# An antibody Fv against a Sphingobacteriaceae DUF4258 protein

The binder covered a surface of strands and loops, with a helix at one edge, on a DUF4258 domain-containing protein from Sphingobacteriaceae. All structures and mutation effects were computed, not measured.

Target: MDFIFSNHALQQINLRNISSKTVERIMENTDQILKQENKLIYQSLIRGDDKDYLIRIFVNHLVDPAVIITAYKTSKINKYL

Starting design: VH: DVQLQESGPSLVKPSQTLSLTCSVTGDSGRMTFWSWIRKFPGNRLEYMGYVNYLGGTNYNPSLKSRISITRDTSKNQYYLDLNSVTTEDTATYYCANLYKGYWGQGTLVTVSA VL: DIVLTQSPATLSVTPGNSVSLSCRASQSIDGMIHWYQQKSHESPRLLIKYLFHRASGIPSRFRGRGRGTRFRLSINSVETEDFGMYFCQQSNNYPFTFGGGTKLEIK

The predicted pose of the binder on its target:
Amino acid sequence: MDFIFSNHALQQINLRNISSKTVERIMENTDQILKQENKLIYQSLIRGDDKDYLIRIFVNHLVDPAVIITAYKTSKINKYL
Amino acid sequence: DVQLQESGPSLVKPSQTLSLTCSVTGDSGRMTFWSWIRKFPGNRLEYMGYVNYLGGTNYNPSLKSRISITRDTSKNQYYLDLNSVTTEDTATYYCANLYKGYWGQGTLVTVSA
Amino acid sequence: DIVLTQSPATLSVTPGNSVSLSCRASQSIDGMIHWYQQKSHESPRLLIKYLFHRASGIPSRFRGRGRGTRFRLSINSVETEDFGMYFCQQSNNYPFTFGGGTKLEIK
């Protein structure tokens, strides 16, 4: 699936210290895809310094190319399975 | 380079438990969801349920009293147990990861006296 | 459960012609629809995911379209390798459900 970043997504991942390369890698080989309203959530584990984090990437998949809307990371992994 | 292989008996008698193993090789990642799907004669497909990497399960309500999906992560193996089978459980059984598009080759199980 | 109704049950086509396969859902599934091909003695092969996104390695002659409850798989210029069963699947709600299939056969 081809993707582009929205300007909002680029700003948010920069503020949240998530590299665009990490987001692209997850989009290419994600662990799980969930649905929320009209969006997909691509989500995968990454290893932080001493613990795992879940990266959650919000995607508008109803356009081509799909648009990455935002992303964040959380340590509350089980909450979002 | 990820491969899924179903194994188990091809013939099971009514009232017994159908037990199948899915063996996974290759790098499937750390956060995984392993599903079982079956295909009846006449090409009807039924989603049976999954087990995730934390051991959480989700079962099709039509099977909930009879189905168990478990795992042995040290062997990278995932198990289906279906209790109290009847001839209506005759089907080809697949293991799959639907998020990554991985499917096993399927195994035909016939339930017959 | 969300019921997926595929039509026609069988579609005969001469190679080189184009076809369209229908899948109708019993309720809106918001693009949470996927298409599989299954040839005899093979596993299902994912063709289209999330309405119109082709899976890796799938030729551009396969296209998904639709909205709400009505979805189609188009195959432009059918090739002899395309004959087999086609299933739609929804992932909007658990349990996931599959359509009854359309058999694509040589005319």

Numbering runs sequentially along each chain, without an antibody scheme. Binder residues are marked VH or VL, and unmarked residues belong to the target.

## CDR-H1 and the surface around L45

The predicted target engagement of VH R30W + VL G31T was comparable to that of the starting design. VH W30 kept the arginine's contact with L45 and reached I46, but lost the salt bridge to D52. VL position 31 remained peripheral, and the pose shifted. Gains and losses may have cancelled, and neither mutation was kept.

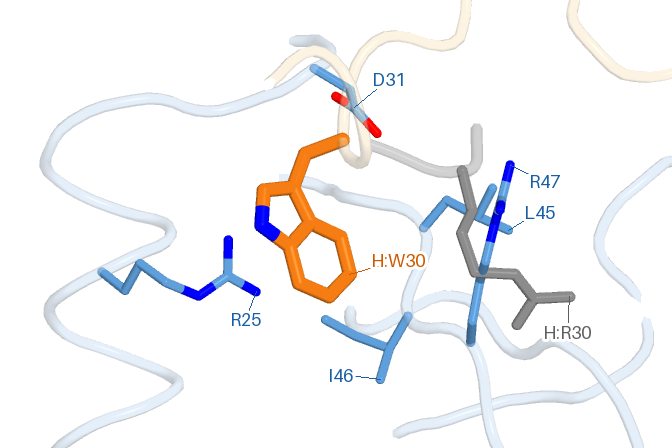
VH R30W near target L45, I46 and R47, with the old binder overlaid on the new pose (old side chain gray, new orange, target residues blue). In every panel, a dashed line is a polar contact in that particular model; the discussion ignores those that don't recur across predictions.

Versus the starting design, VH T32V + VH G56K + VH G101D + VL N92E was predicted to be a far stronger binder, and it became the best design so far. None of the three VH positions had made steady contact before. Now VH V32 nestled against D31, L45 and L81, and VH K56 hydrogen-bonded to N78, while VH D101 stayed uninvolved. VL E92 turned a hydrogen bond with K35 into a salt bridge. Nonpolar packing and charge pairing may both have helped, although VH R30 lost its hold on L45 and D52.

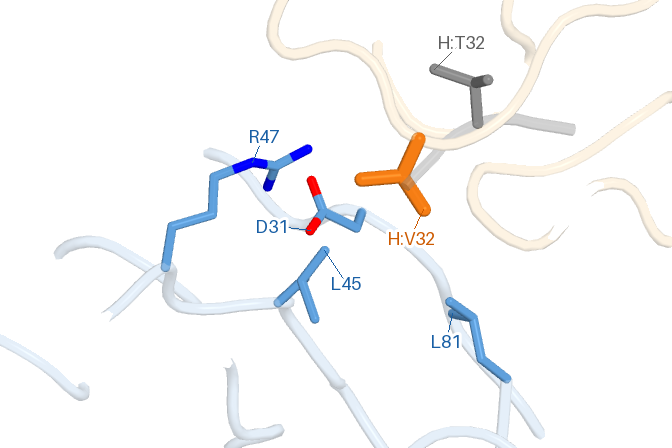
VH T32V with target D31, L45, R47 and L81.

## The D31–I33 strand and its surroundings

Adding VH Y99P was expected to make binding much weaker. The CDR-H3 tyrosine had lain along D31, Q32 and I33, whereas proline reached only D31. Its small ring probably left the strand uncovered and may also have constrained the loop.

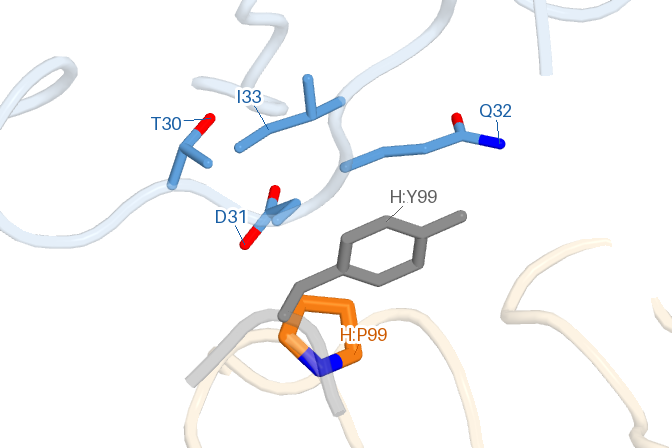
VH Y99P with target D31, Q32 and I33.

In the presence of VH F33L + VH Y99S, modelled binding appeared greatly diminished. VH F33 had rested on Q32 and L81, but leucine only grazed Q32, and serine scarcely reached the strand. This suggested a need for broad aromatic side chains here.

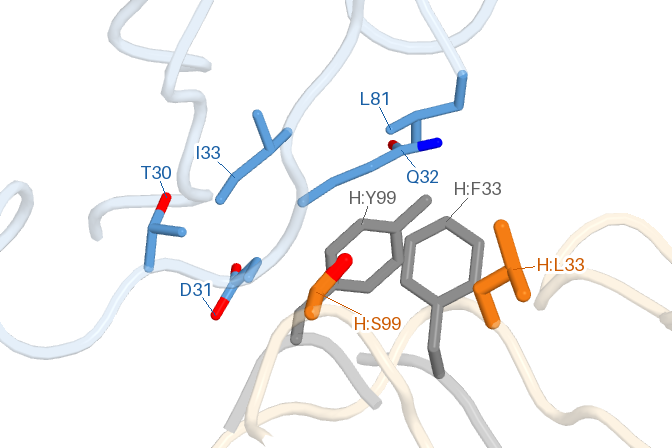
VH F33L + VH Y99S with target D31, Q32, I33 and L81.

VH G29I + VH Y53L + VL M32Y + VL F52L weakened predicted affinity. VL Y32 added contact with H61 and a hydrogen bond to the K39 backbone, while VH I29 made no lasting contact. However, VH L53 kept only L81, losing the tyrosine's contacts with L45, R47 and D52, and VL L52 lost D64. Removing these two rings probably outweighed the gains.

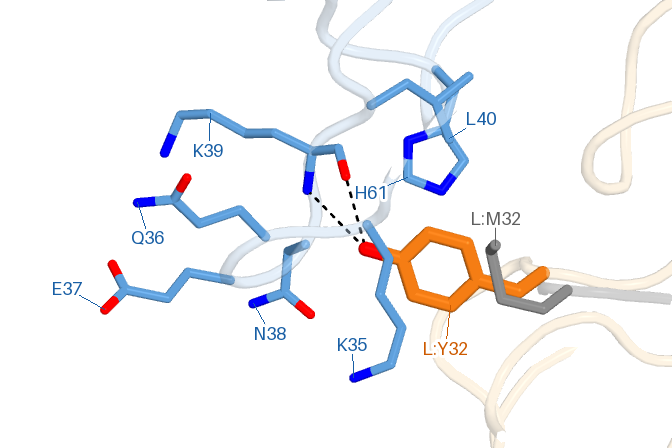
VL M32Y with target K35, K39, L40 and H61.

The computed effect of VH V32A was a large reduction in target engagement. Alanine lost all of valine's contacts with D31, L45 and L81, and VH R30 returned to its original partners. This single mutation supported a central role for valine, whose branched side chain plausibly filled the space beside the two target leucines.

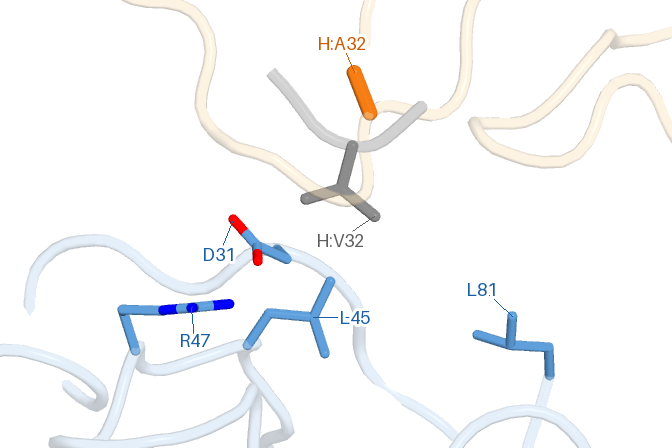
VH V32A with target D31, L45 and L81.

Versus the best design so far, VH F33Y + VH Y53W + VH K100I + VL F52L was predicted to be a far weaker binder. All four original residues had touched the target, including VH K100 through a salt bridge to D31. The complex could not be placed reliably, so no new contacts could explain the result.

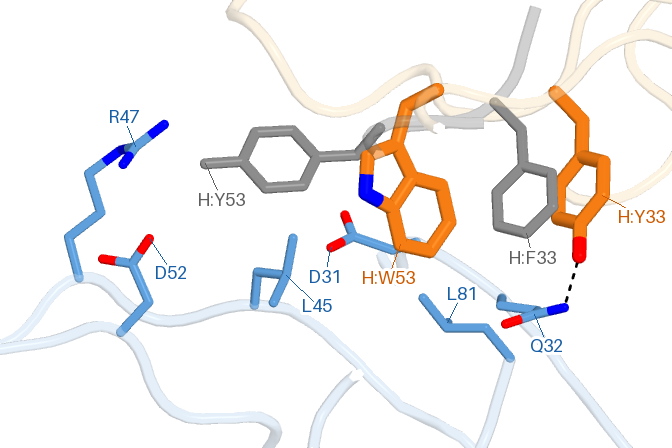
VH F33Y + VH Y53W with target Q32, L45, R47, D52 and L81.

Adding VH Y99W + VL A55V was expected to tighten binding, and both mutations were carried forward. Tryptophan gave up contact with D31 but still covered Q32 and I33, and it gained a hydrogen bond to the I33 backbone. An indole offers both a broad face and an NH donor, which suits an exposed strand. VL position 55 made no steady contact before or after, making tryptophan the likelier contributor, though this design did not separate them.

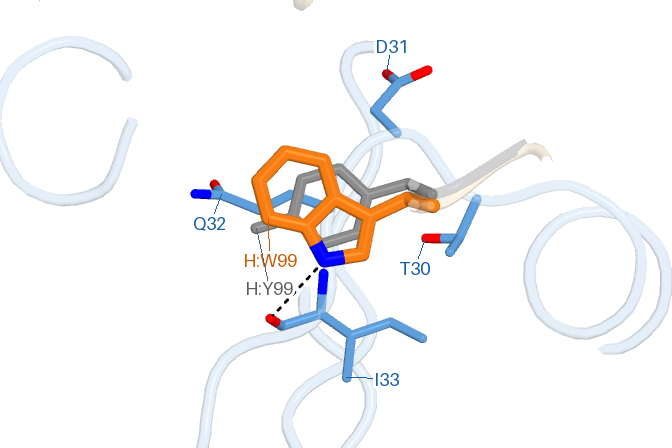
VH Y99W with target D31, Q32 and I33.

## The target's N-terminus and the H61–D64 loop

VL K49M improved predicted affinity and was retained. This framework position touched M1 both before and after, so the contacts alone did not explain the gain. A neutral, nonpolar side chain may have suited the target methionine better than a charged one.

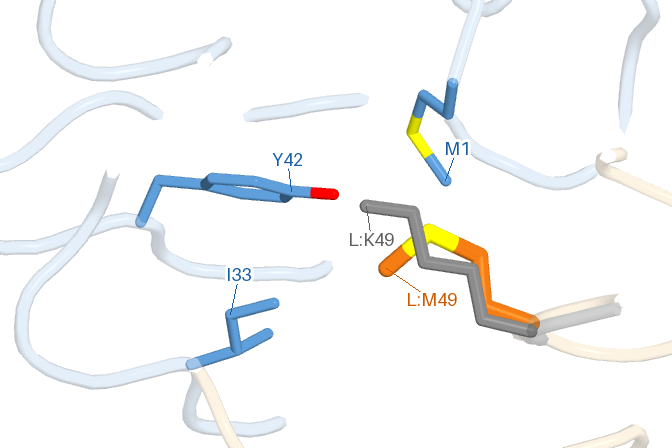
VL K49M with target M1, I33 and Y42.

With VL H53D, predicted engagement fell far below that of the best design so far. Histidine had touched M1 and A66 and hydrogen-bonded to the H61 backbone, whereas aspartate kept only M1. Neighboring VL M49 and VL F52 also lost contacts. A short carboxylate probably could replace neither the ring's packing nor its hydrogen bond.

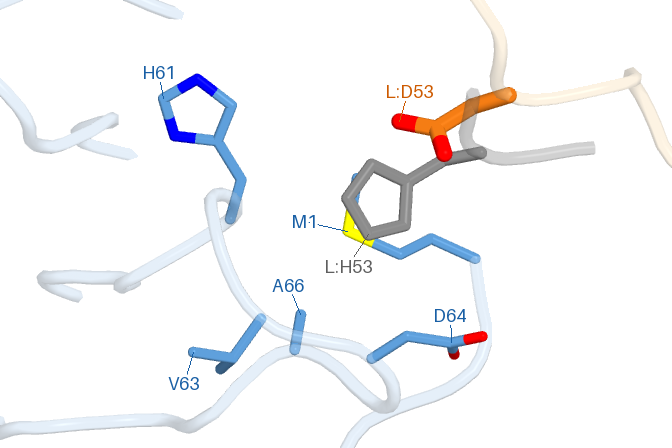
VL H53D with target M1, H61, D64 and A66.

Versus the best design so far, VH Y53Q + VL M49W + VL F52R + VL H53F was modelled as a much weaker binder. VL R52 replaced ring packing with backbone hydrogen bonds and a salt bridge to D64, and VL W49 touched I33 instead of M1. VL F53 lost the hydrogen bond to H61, while VH Q53 only brushed L45 and R47. The new polar contacts apparently did not compensate for the losses.

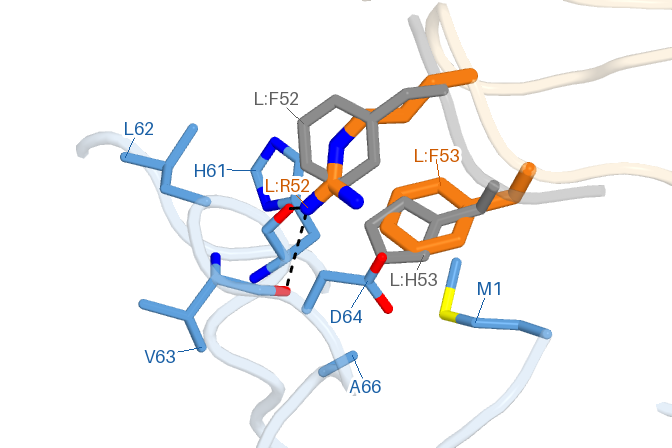
VL F52R + VL H53F with target M1, H61, L62, V63 and D64.

## The central strands and the edge at L81

Adding VH Y53L + VH W99Y + VL M32F + VL F52L was expected to weaken binding greatly. Returning to VH Y99 removed the hydrogen bond to I33, VH L53 hardly met the target, and VL L52 again lost D64. VL F32 gained H61, but a ring there seemed insufficient to offset the other changes.

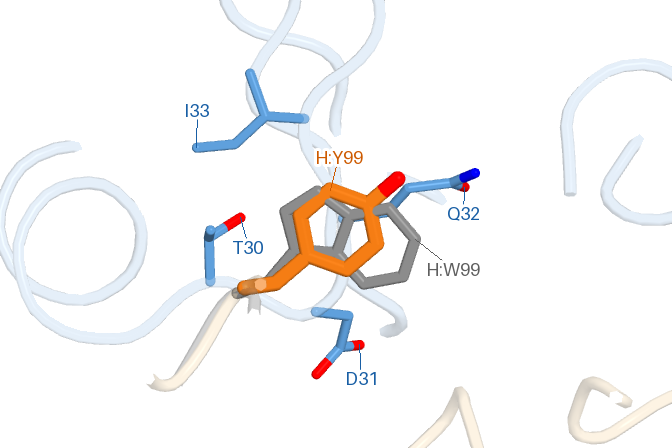
VH W99Y with target D31, Q32 and I33.

In the presence of VH V32H + VH F33Y + VL Y50V + VL R54L, computed binding appeared sharply diminished. VH H32 lost the valine's packing, and VH Y33 hydrogen-bonded to Q32 but left D31 and L81. VL V50 lost M1, while VL position 54 remained marginal. The pose shifted, possibly because histidine fitted poorly where valine had sat.

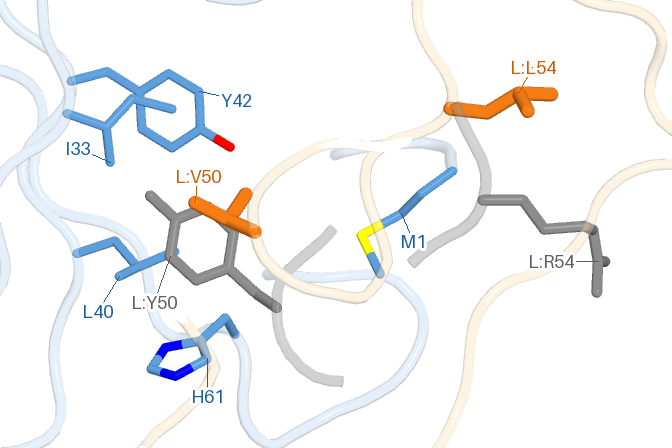
VL Y50V + VL R54L with target M1, I33 and L40.

VH K100N greatly weakened predicted affinity. Asparagine preserved the hydrogen bonds to N29 and the T30 backbone, but lost the salt bridge to D31. The lysine's positive charge and reach therefore seemed to supply something that hydrogen bonding alone could not.

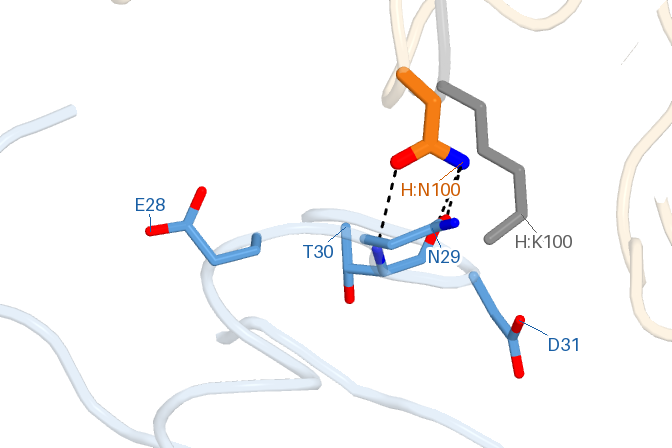
VH K100N with target N29, T30 and D31.

The predicted effect of VH V32I + VH Y53F + VH L54K + VL Y50L was a steep drop in engagement. VH I32 lost L45, and VH F53 lacked the hydroxyl for bonding to D52. VH K54 merely skimmed N78, where leucine had covered I77, N78 and L81. VL L50 exchanged I33 for Y42. No one mutation could be assigned the loss.

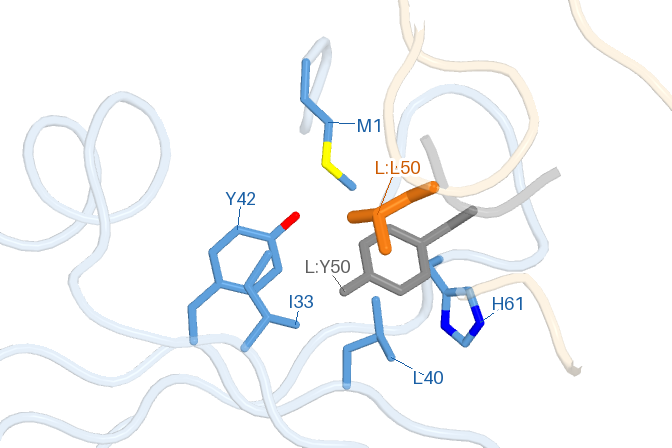
VL Y50L with target M1, I33, L40 and Y42.

Versus the best design so far, VH F33L was predicted to be the weaker binder. Phenylalanine had spanned D31, Q32 and L81, whereas leucine made only a glancing contact with Q32. VH V32 also lost L81, suggesting that the ring helped seat its neighbor.

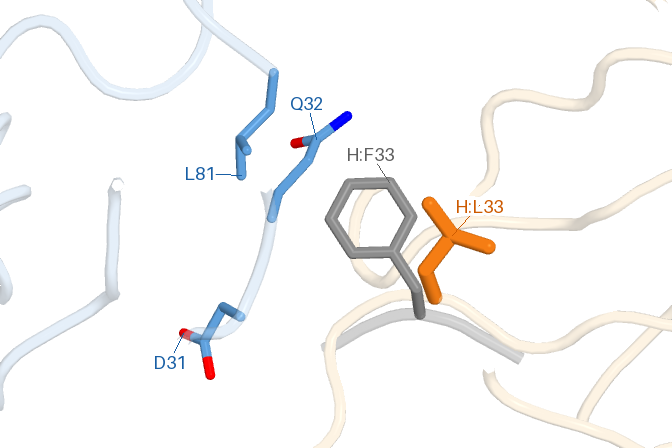
VH F33L with target D31, Q32 and L81.

## The complete interface

The best design overall carried VH T32V + VH G56K + VH Y99W + VH G101D + VL K49M + VL A55V + VL N92E. It was predicted to bind far better than the starting design, and its interface was modelled with confidence.

Final design: VH: DVQLQESGPSLVKPSQTLSLTCSVTGDSGRMVFWSWIRKFPGNRLEYMGYVNYLGKTNYNPSLKSRISITRDTSKNQYYLDLNSVTTEDTATYYCANLWKDYWGQGTLVTVSA VL: DIVLTQSPATLSVTPGNSVSLSCRASQSIDGMIHWYQQKSHESPRLLIMYLFHRVSGIPSRFRGRGRGTRFRLSINSVETEDFGMYFCQQSENYPFTFGGGTKLEIK

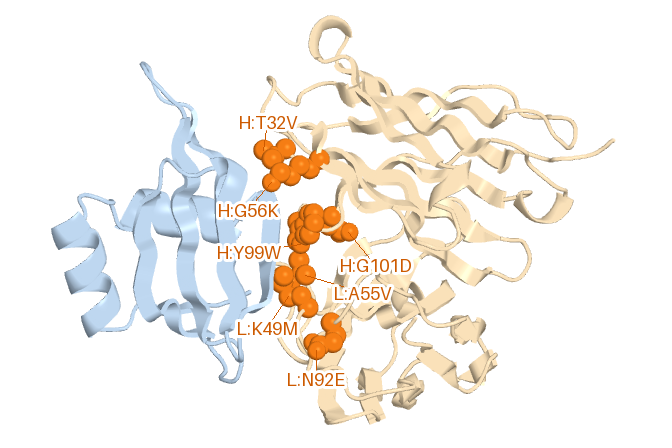
The final complex, with the target pale blue, the binder pale orange and side chains that differ from the start as orange spheres.

The predictions favored a compact, branched VH V32 against L45 and L81, an aromatic VH F33 beside it, and a positive VH K100 at D31. Near M1, they favored a nonpolar VL M49 and a VL H53 able to hydrogen-bond to the H61 backbone. Single mutations supported each of these choices, as well as a large ring at VH position 99, where tryptophan appeared best.

Evidence from combined mutations was less specific. It favored VH Y53 between L45, R47 and D52, VH L54 and VH K56 near N78, aromatic VL Y50 and VL F52, and an acidic VL E92 facing K35. The predictions disfavored shrinking VH V32, replacing the interface rings with smaller side chains, neutralizing VH K100 or placing an acid at VL position 53.